# Questions on a minibinder for an NTF2-like protein

One phenylalanine, on a helix of the target, meets more of the starting binder's side chains than any other target residue. The target is a bacterial Nuclear transport factor 2 family protein, and the binder is a 74-residue minibinder.

Target sequence: MYANEELLYYLLPLNTNQAVIEQLYACFSRKDYQGMSACYHPDAEFSDGVLAVKGKQIAAMWHLLCESANDLSVECYLWNADGVQGSADWEATYTFSPTGRKVHNLFHARFDFSEGKIIRHRENFHFWRWAGMALGTTGLLLGWTPFIRNQVRKTAVANLREFADKHPQYTALFT

Starting binder sequence: MRRDDDDFGFWDALIDFLEELQALFDQFAAAGPEGMAEFMEFMRYIADKDAPPDSPEMKRFIAEGREKARRAAQ

Co-folded model of the target and the binder:
Amino acid sequence: MYANEELLYYLLPLNTNQAVIEQLYACFSRKDYQGMSACYHPDAEFSDGVLAVKGKQIAAMWHLLCESANDLSVECYLWNADGVQGSADWEATYTFSPTGRKVHNLFHARFDFSEGKIIRHRENFHFWRWAGMALGTTGLLLGWTPFIRNQVRKTAVANLREFADKHPQYTALFT
Amino acid sequence: MRRDDDDFGFWDALIDFLEELQALFDQFAAAGPEGMAEFMEFMRYIADKDAPPDSPEMKRFIAEGREKARRAAQ
Repeated sequence: MYANEELLYYLLPLNTNQAVIEQLYACFSRKDYQGMSACYHPDAEFSDGVLAVKGKQIAAMWHLLCESANDLSVECYLWNADGVQGSADWEATYTFSPTGRKVHNLFHARFDFSEGKIIRHRENFHFWRWAGMALGTTGLLLGWTPFIRNQVRKTAVANLREFADKHPQYTALFT
Repeated sequence: MRRDDDDFGFWDALIDFLEELQALFDQFAAAGPEGMAEFMEFMRYIADKDAPPDSPEMKRFIAEGREKARRAAQ
């Protein structure tokens, strides 16, 4: 039943894994970090070039990000998935609280799926563009350098560790 | 919105460091292409140290950069 099996492939993965992508960004747009965590396999890995986290650390990261800006707006405008992998194009607008600057960031997400859950999640965005918006003139002038990206990474990691240490459900996740 | 110093302490330290780095860039740039070459060498130097922006080590490196920039302006 070669033709029937091909139709089943197209129907099943698209309905399940596409719904997971839709649910992830719907939860994000309403700041439902617990709903976001439910989209991930327990052994999942996430990276976006600034943070790299796994397992329950992903829940701590989304919790922190959902609380980081009162004016956060998230929109996923293009997504696609099959039974194995998927992708999404989405955007966020917010005030970057440390500088008070407005950010409009654009993301390309890639997903790997296992058992109807995200097992690997990679985000790509234009770091220099983000640095110019979020960090101002210095970000514009120097944000293209690996040095500035690394300083931002160290700062983001330290901030996430501190956040996790202040929440009982995340204690010891980053030891 | 009210800022919690614990929530933004690491980011505030980064922002202060970036302001110091901007000031160094401006000082070296004022010395022309030779000054900019010295700034890029300084950037490579501190990149190799892998120090946090709020560390005593980074503060010493910034102080070294300020002295180099002052000499470049002479």

That phenylalanine is F147. The binder's F17, M43, I46, A47 and M58 all rest on it. Binder helix 1 supplies most of the remaining contacts: W11 lies among F96, P98, V152, T155, A156 and N159, while Q22 hydrogen-bonds to T138. In the loop after helix 2, D50 pairs with target K154. No laboratory measurement supports anything below: structures and binding outcomes alike are computed predictions.

Each variant is compared with the baseline, the best design so far. A variant predicted to bind better becomes the new baseline, with all its mutations; otherwise none is kept.

## F10L, D50E and A51L

Q: Is the F10L, D50E, A51L variant a stronger binder?

A: No, it's predicted to be a weaker binder, so the baseline stands. On helix 1, F10 touches target A158 and E162; L10 touches A158 and N159. In the loop, D50 has a salt bridge and a backbone hydrogen bond to K154, and E50 keeps only slight contact. A51's backbone hydrogen bond to Q151 also disappears with L51. The lost polar contacts may explain the drop, but the three mutations cannot be separated.

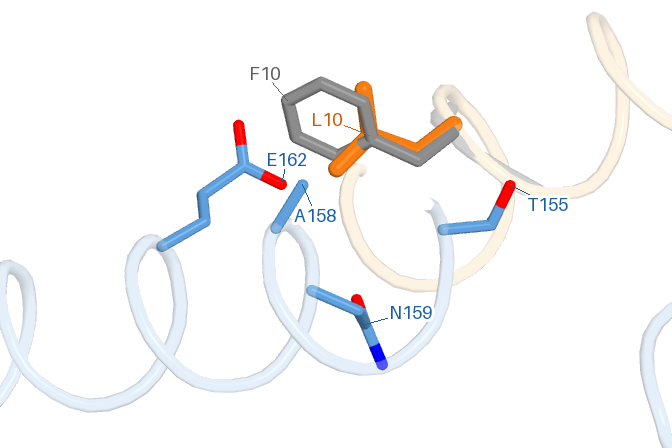
Close-up of F10L, with the old side chain gray, the new one orange and target residues T155, A158, N159 and E162 blue. Here and below, any dashes link polar atoms that lie close in one sampled model; some don't hold up in repeat predictions, and the text doesn't count them.

## D6H, I15L and D50E

Q: State how the D6H, I15L, D50E substitution alters the interaction between the binder and the target.

A: The interaction is diminished, by prediction, and the baseline is unchanged. Near the start of helix 1, D6 lightly touches E162 and K166; H6 has no lasting contact. I15 meets T99, and L15 adds P98. E50 keeps the salt bridge to K154 but loses the backbone hydrogen bond. Losing D6's negative charge near K166 may contribute, since the extra contact at position 15 brings no overall gain.

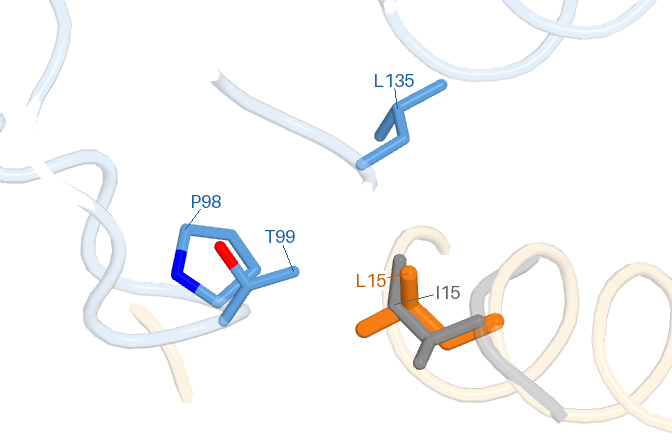
Close-up of I15L beside target residues P98, T99 and L135.

## F10Q, Q22D and A47E

Q: Assess whether F10Q, Q22D, A47E damages binding to the target.

A: It does; binding is expected to suffer, and the baseline remains. Q10 keeps A158 but gives up E162. Midway along helix 1, Q22 hydrogen-bonds to T138 through both that residue's backbone and its side chain; D22 loses the backbone bond. On helix 2, E47 still rests on F147, as A47 does. One likely cost is placing a charge against that aromatic ring, though the other two mutations could matter as much.

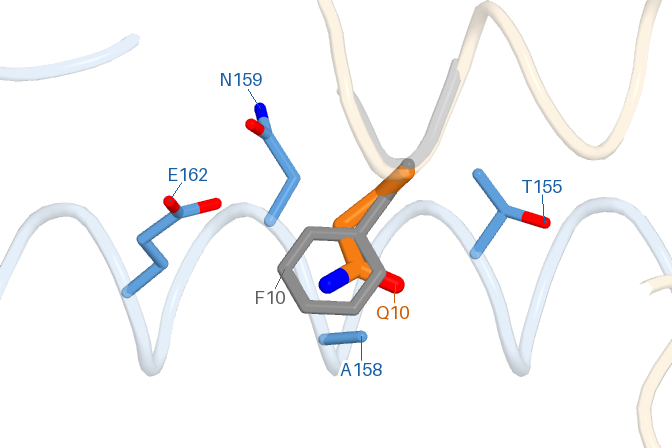
Close-up of F10Q beside target residues T155, A158, N159 and E162.

## F8Y, F39V and P53N

Q: Would you kindly tell me whether the F8Y, F39V, P53N variant is a gain or a loss for binding, in your view?

A: Seemingly a loss, and a large one in the predictions; the baseline stays. In the baseline, F8 on helix 1 covers S97 and P98, F39 on helix 2 covers L142, and loop residue P53 grazes Q151 and T155. The variant's placement on the target is too uncertain to give new contacts. F39V removes an aromatic ring beside L142, which may weaken that patch, but nothing here isolates it.

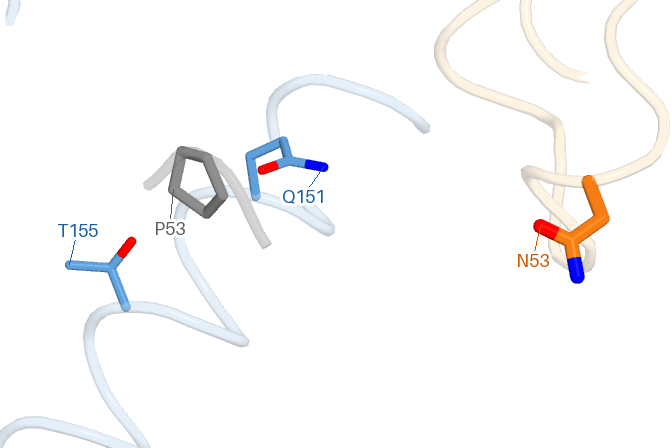
Close-up of P53N near target residues Q151 and T155, with the variant laid onto the earlier design's pose.

## D6S, F10Y and L21I

Q: Is binding to the target diminished in the D6S, F10Y, L21I variant?

A: Yes, diminished, according to the model, so none of these mutations is kept. Y10 touches A158 and E162 just as F10 does. S6 loses D6's light contact with E162 and K166. Further along helix 1, L21 sits firmly on L142, whereas I21 only grazes L142 and T138. The weaker contact at 21 and the lost charge at 6 are both plausible causes.

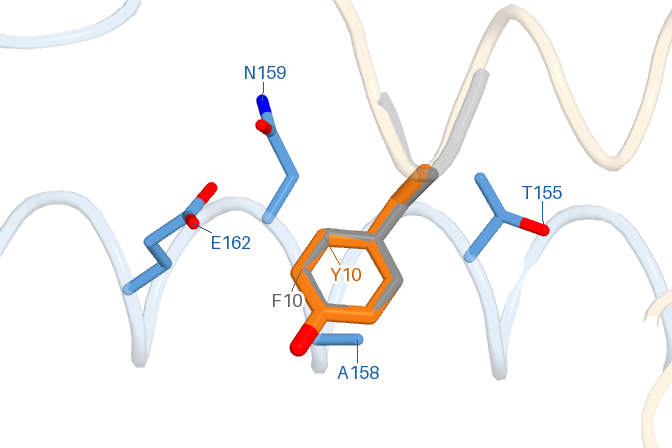
Close-up of F10Y beside target residues T155, A158, N159 and E162.

## F10Y, P52A and P53A

Q: I'm deciding whether to order the F10Y, P52A, P53A variant of this binder. Does it bind the target better or worse than the baseline?

A: Better; binding is predicted to improve, and all three mutations enter the new baseline. Y10 again keeps F10's contacts with A158 and E162. In the loop, A52 grazes Q151 and K154 as P52 does, while A53 gains a backbone hydrogen bond to Q151. That new bond is the clearest change and may account for the gain, although F10Y and P52A are not tested apart from it.

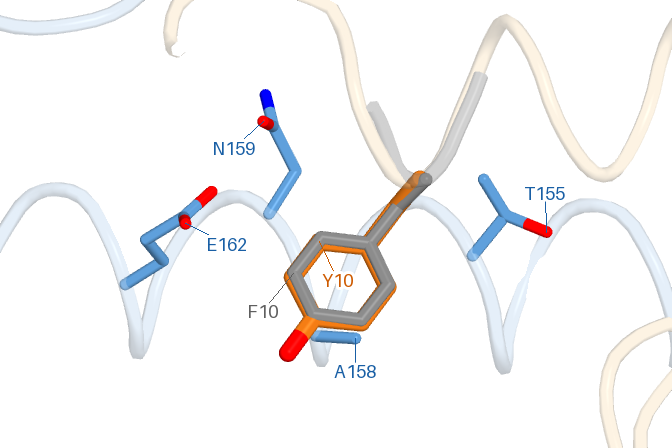
Close-up of F10Y in this variant, with target residues T155, A158, N159 and E162.

## Y10P, G35A and A47D

Q: Is the Y10P, G35A, A47D variant a stronger binder?

A: No, it is modelled as a weaker binder, and the baseline holds. P10 keeps A158 and E162 and adds N159. D47 keeps F147 and adds P146. Position 35, on helix 2, has no steady target contact either way. Elsewhere, Q22 and F25 gain contacts, while L14 loses Q151 and A53 loses its hydrogen bond there. Proline tends to disrupt helices, a possible cost that contact lists would not show.

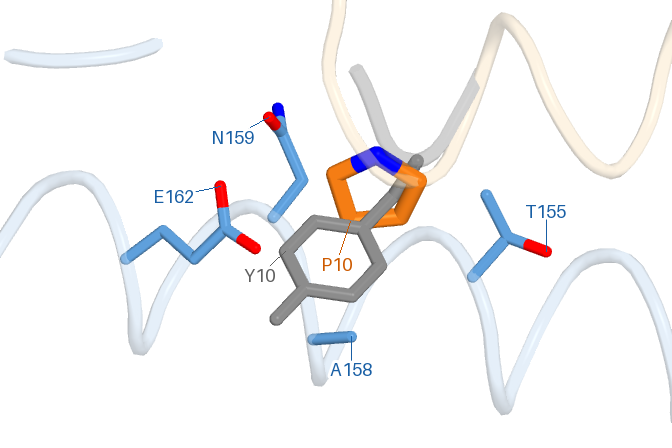
Close-up of Y10P beside target residues T155, A158, N159 and E162.

## Y10F, F17L and Q22L

Q: State how the Y10F, F17L, Q22L substitution alters the interaction between the binder and the target.

A: The interaction is greatly diminished in the predictions, and the baseline stays put. There, Y10 meets A158 and E162, F17 meets F147, and Q22 hydrogen-bonds to T138. The model cannot place this variant reliably, so its own contacts are unknown. Leucine at 22 cannot make a side-chain hydrogen bond, which probably hurts, but the size of the drop cannot be assigned to one mutation.

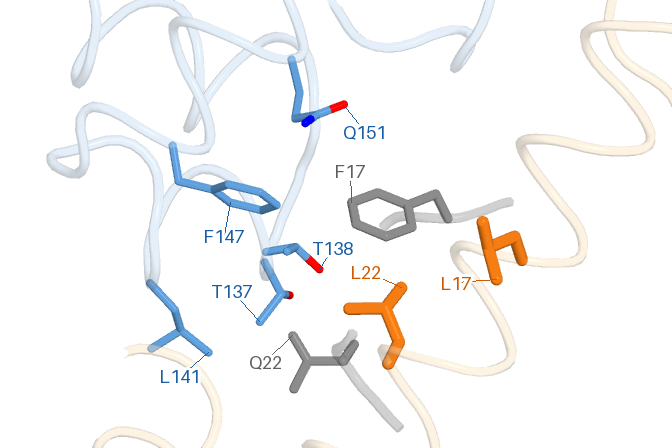
Close-up of F17L and Q22L near target residues T137, T138, L141, F147 and Q151, with the variant laid onto the earlier design's pose.

## L14A, L18M and Q22M

Q: Assess whether L14A, L18M, Q22M damages binding to the target.

A: It does; predicted binding suffers badly, and the baseline is retained. All three positions lie on helix 1's target-facing side. L14 fills space by Q151, V152 and T155; L18 covers L135 and T138 and adds a backbone hydrogen bond to T138; Q22 hydrogen-bonds to T138 as well. No trustworthy pose shows what replaces them. Alanine's small size probably leaves a gap at 14, while methionine at 22 cannot replace glutamine's hydrogen bond.

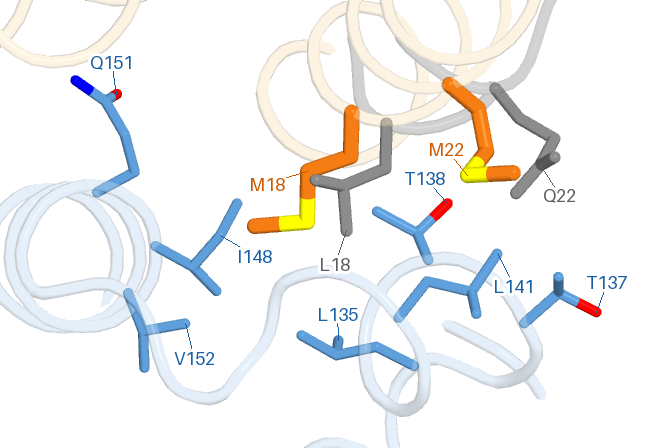
Close-up of L18M and Q22M near target residues L135, T137, T138, L141, I148, Q151 and V152.

## I15V, A51T and M58L

Q: Would you kindly tell me whether the I15V, A51T, M58L variant is a gain or a loss for binding, in your view?

A: Seemingly a loss, and computed to be a large one; the baseline is kept. V15 trades T99 for P98. T51 keeps the backbone hydrogen bond to Q151, and L58, on helix 3, still covers F147. Other positions change too: W11 loses V152, M43 loses F147, and Q22 swaps its hydrogen bond to T138 for contact with T137. These scattered losses fit the direction, but hardly explain so large a fall.

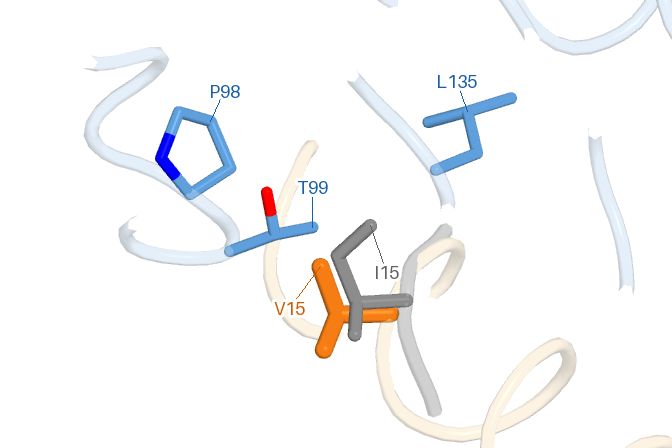
Close-up of I15V beside target residues P98, T99 and L135.

## D12E, L14M and F17H

Q: Is binding to the target diminished in the D12E, L14M, F17H variant?

A: Yes, strongly diminished by prediction, so the baseline does not move. On helix 1, D12 only grazes P98, L14 sits among Q151, V152 and T155, and F17 rests on F147. The variant's pose is too doubtful to read. Histidine is more polar than phenylalanine, so F17H may suit the greasy surface of F147 poorly; the share owed to D12E or L14M is unknown.

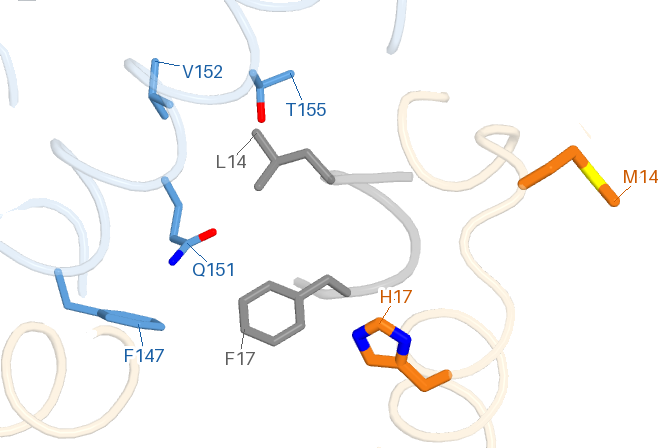
Close-up of L14M and F17H near target residues F147, Q151, V152 and T155, with the variant laid onto the earlier design's pose.

## D6E, L14D and L18P

Q: I'm deciding whether to order the D6E, L14D, L18P variant of this binder. Does it bind the target better or worse than the baseline?

A: Worse; binding is expected to drop sharply, and the baseline survives. In it, D6 forms a salt bridge with K166, L14 sits on Q151, V152 and T155, and L18 covers L135 and T138. No dependable contacts emerge for the variant. L14D puts a charge beside V152, and L18P puts a proline inside a helix; either could be costly, whereas D6E at least preserves the charge.

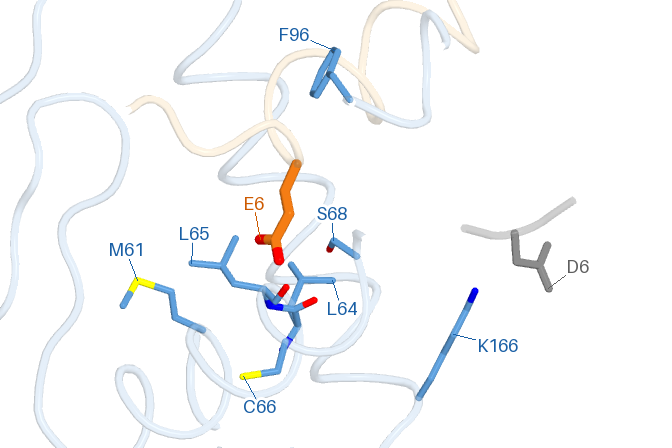
Close-up of D6E near target residues including F96 and K166, with the variant laid onto the earlier design's pose.

## G9R, F17L and M40F

Q: Is the G9R, F17L, M40F variant a stronger binder?

A: Yes, stronger, in the model's estimate, and its three mutations join the baseline. On helix 1, G9 has no steady contact, but R9 forms a salt bridge with E162. L17 keeps F147 and adds Q151. On helix 2, M40 is idle, while F40 reaches L142 and W144. L18 loses its backbone hydrogen bond to T138. The new charge pair and aromatic contact plausibly outweigh that loss, though their shares are unresolved.

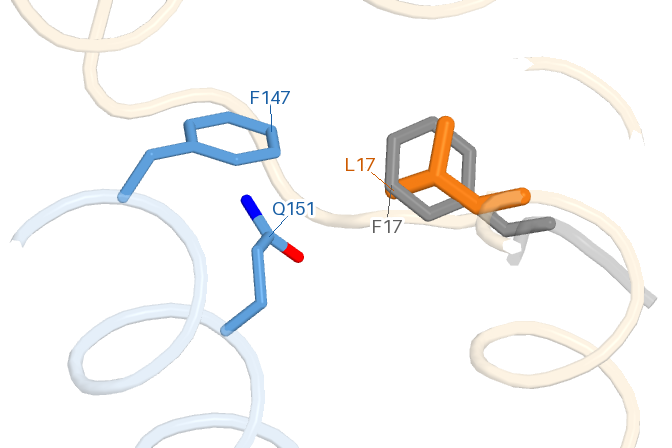
Close-up of F17L beside target residues F147 and Q151.

## Y10F, G65A and R66K

Q: State how the Y10F, G65A, R66K substitution alters the interaction between the binder and the target.

A: The interaction is predicted to be much diminished, and the baseline stays. Y10 touches A158 and E162, while G65 and R66, on helix 3, have no steady target contact. The variant has no reliable pose. Y10F removes a hydroxyl, but the starting design also carries F10, so that alone is a thin explanation. The contacts do not account for this result.

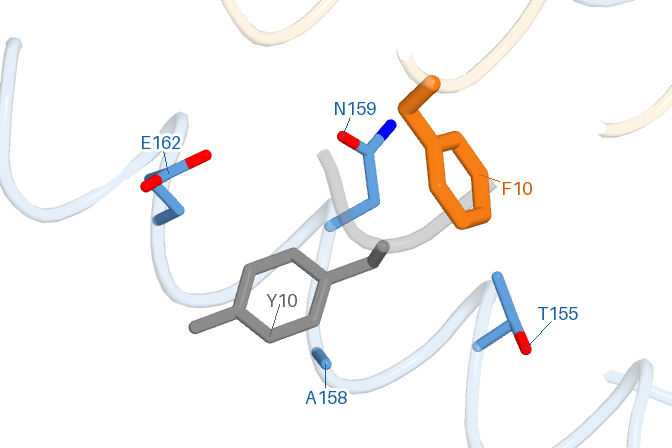
Close-up of Y10F near target residues T155, A158, N159 and E162, with the variant laid onto the earlier design's pose.

## L21Q, F25V and A53G

Q: Assess whether L21Q, F25V, A53G damages binding to the target.

A: It does; binding is predicted to suffer heavily, and no mutation is carried forward. In the baseline, L21 covers L142 and F147, F25 covers L141, and A53 makes its backbone hydrogen bond to Q151. The variant's contacts cannot be read with confidence. L21Q and F25V make the end of helix 1 more polar and smaller where the target is greasy, a likely but unseparated cause.

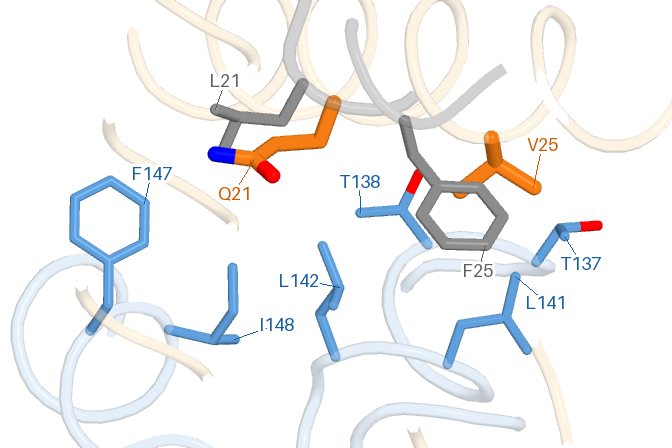
Close-up of L21Q and F25V near target residues T137, T138, L141, L142, F147 and I148.

## L14F, A23E and A47N

Q: Would you kindly tell me whether the L14F, A23E, A47N variant is a gain or a loss for binding, in your view?

A: Seemingly a gain, as computed, and all three mutations are adopted. L14 touches V152 and T155; F14 keeps both and adds L135 and Q151. N47 keeps F147, adds P146 and hydrogen-bonds to N150. Position 23 has no steady contact before or after. D50 exchanges a hydrogen bond to N150 for a backbone one to K154, and I15 loses P98. The larger ring at 14 and the new bond at 47 are both plausible contributors.

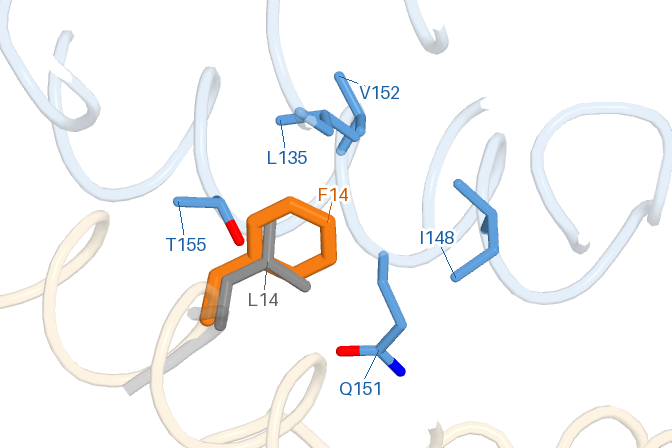
Close-up of L14F beside target residues L135, I148, Q151, V152 and T155.

## The final design

This last variant is the best design overall, and its predicted binding is far better than the starting binder's. It carries G9R, F10Y, L14F, F17L, A23E, M40F, A47N, P52A and P53A.

Final binder sequence: MRRDDDDFRYWDAFIDLLEELQELFDQFAAAGPEGMAEFFEFMRYINDKDAAADSPEMKRFIAEGREKARRAAQ

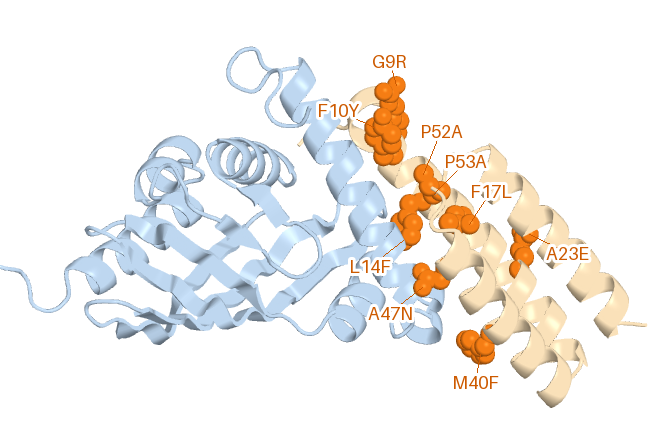
The whole final complex, with the target pale blue, the binder pale orange and the side chains that differ from the start shown as orange spheres.

## What this target wants from a binder

The predictions favor a greasy helix 1 with a few well-placed polar groups. F14 suits the surface around L135, V152 and T155; alanine, methionine and aspartate at 14 appear only in losing variants. L18, L21 and F25 are best left alone, since every change tried there comes with a loss. Position 17 should stay hydrophobic against F147: leucine appears in both a winning and a losing variant, so its effect depends on its partners or remains unclear.

Q22 deserves protection, because aspartate, leucine and methionine there all accompany losses. At 10, tyrosine belongs to the best design but also to one losing variant, so its own value is unproven.

On helix 2, F39, F40, M43 and I46 cover L142 and F147. At 47, neutral asparagine appears in a gain, while glutamate and aspartate appear in losses, which hints against a charge there.

Charge seems to pay where it meets its opposite: R9 with E162, and D50 with K154. Shifting D50 to glutamate fails in both variants that try it. In the loop, A53 offers a backbone hydrogen bond to Q151, while asparagine and glycine there come only with losses.

Above all, avoid trimming or polarizing the greasy contacts, and avoid proline within helix 1. Because mutations always arrive in groups, these remain leanings, not proven rules.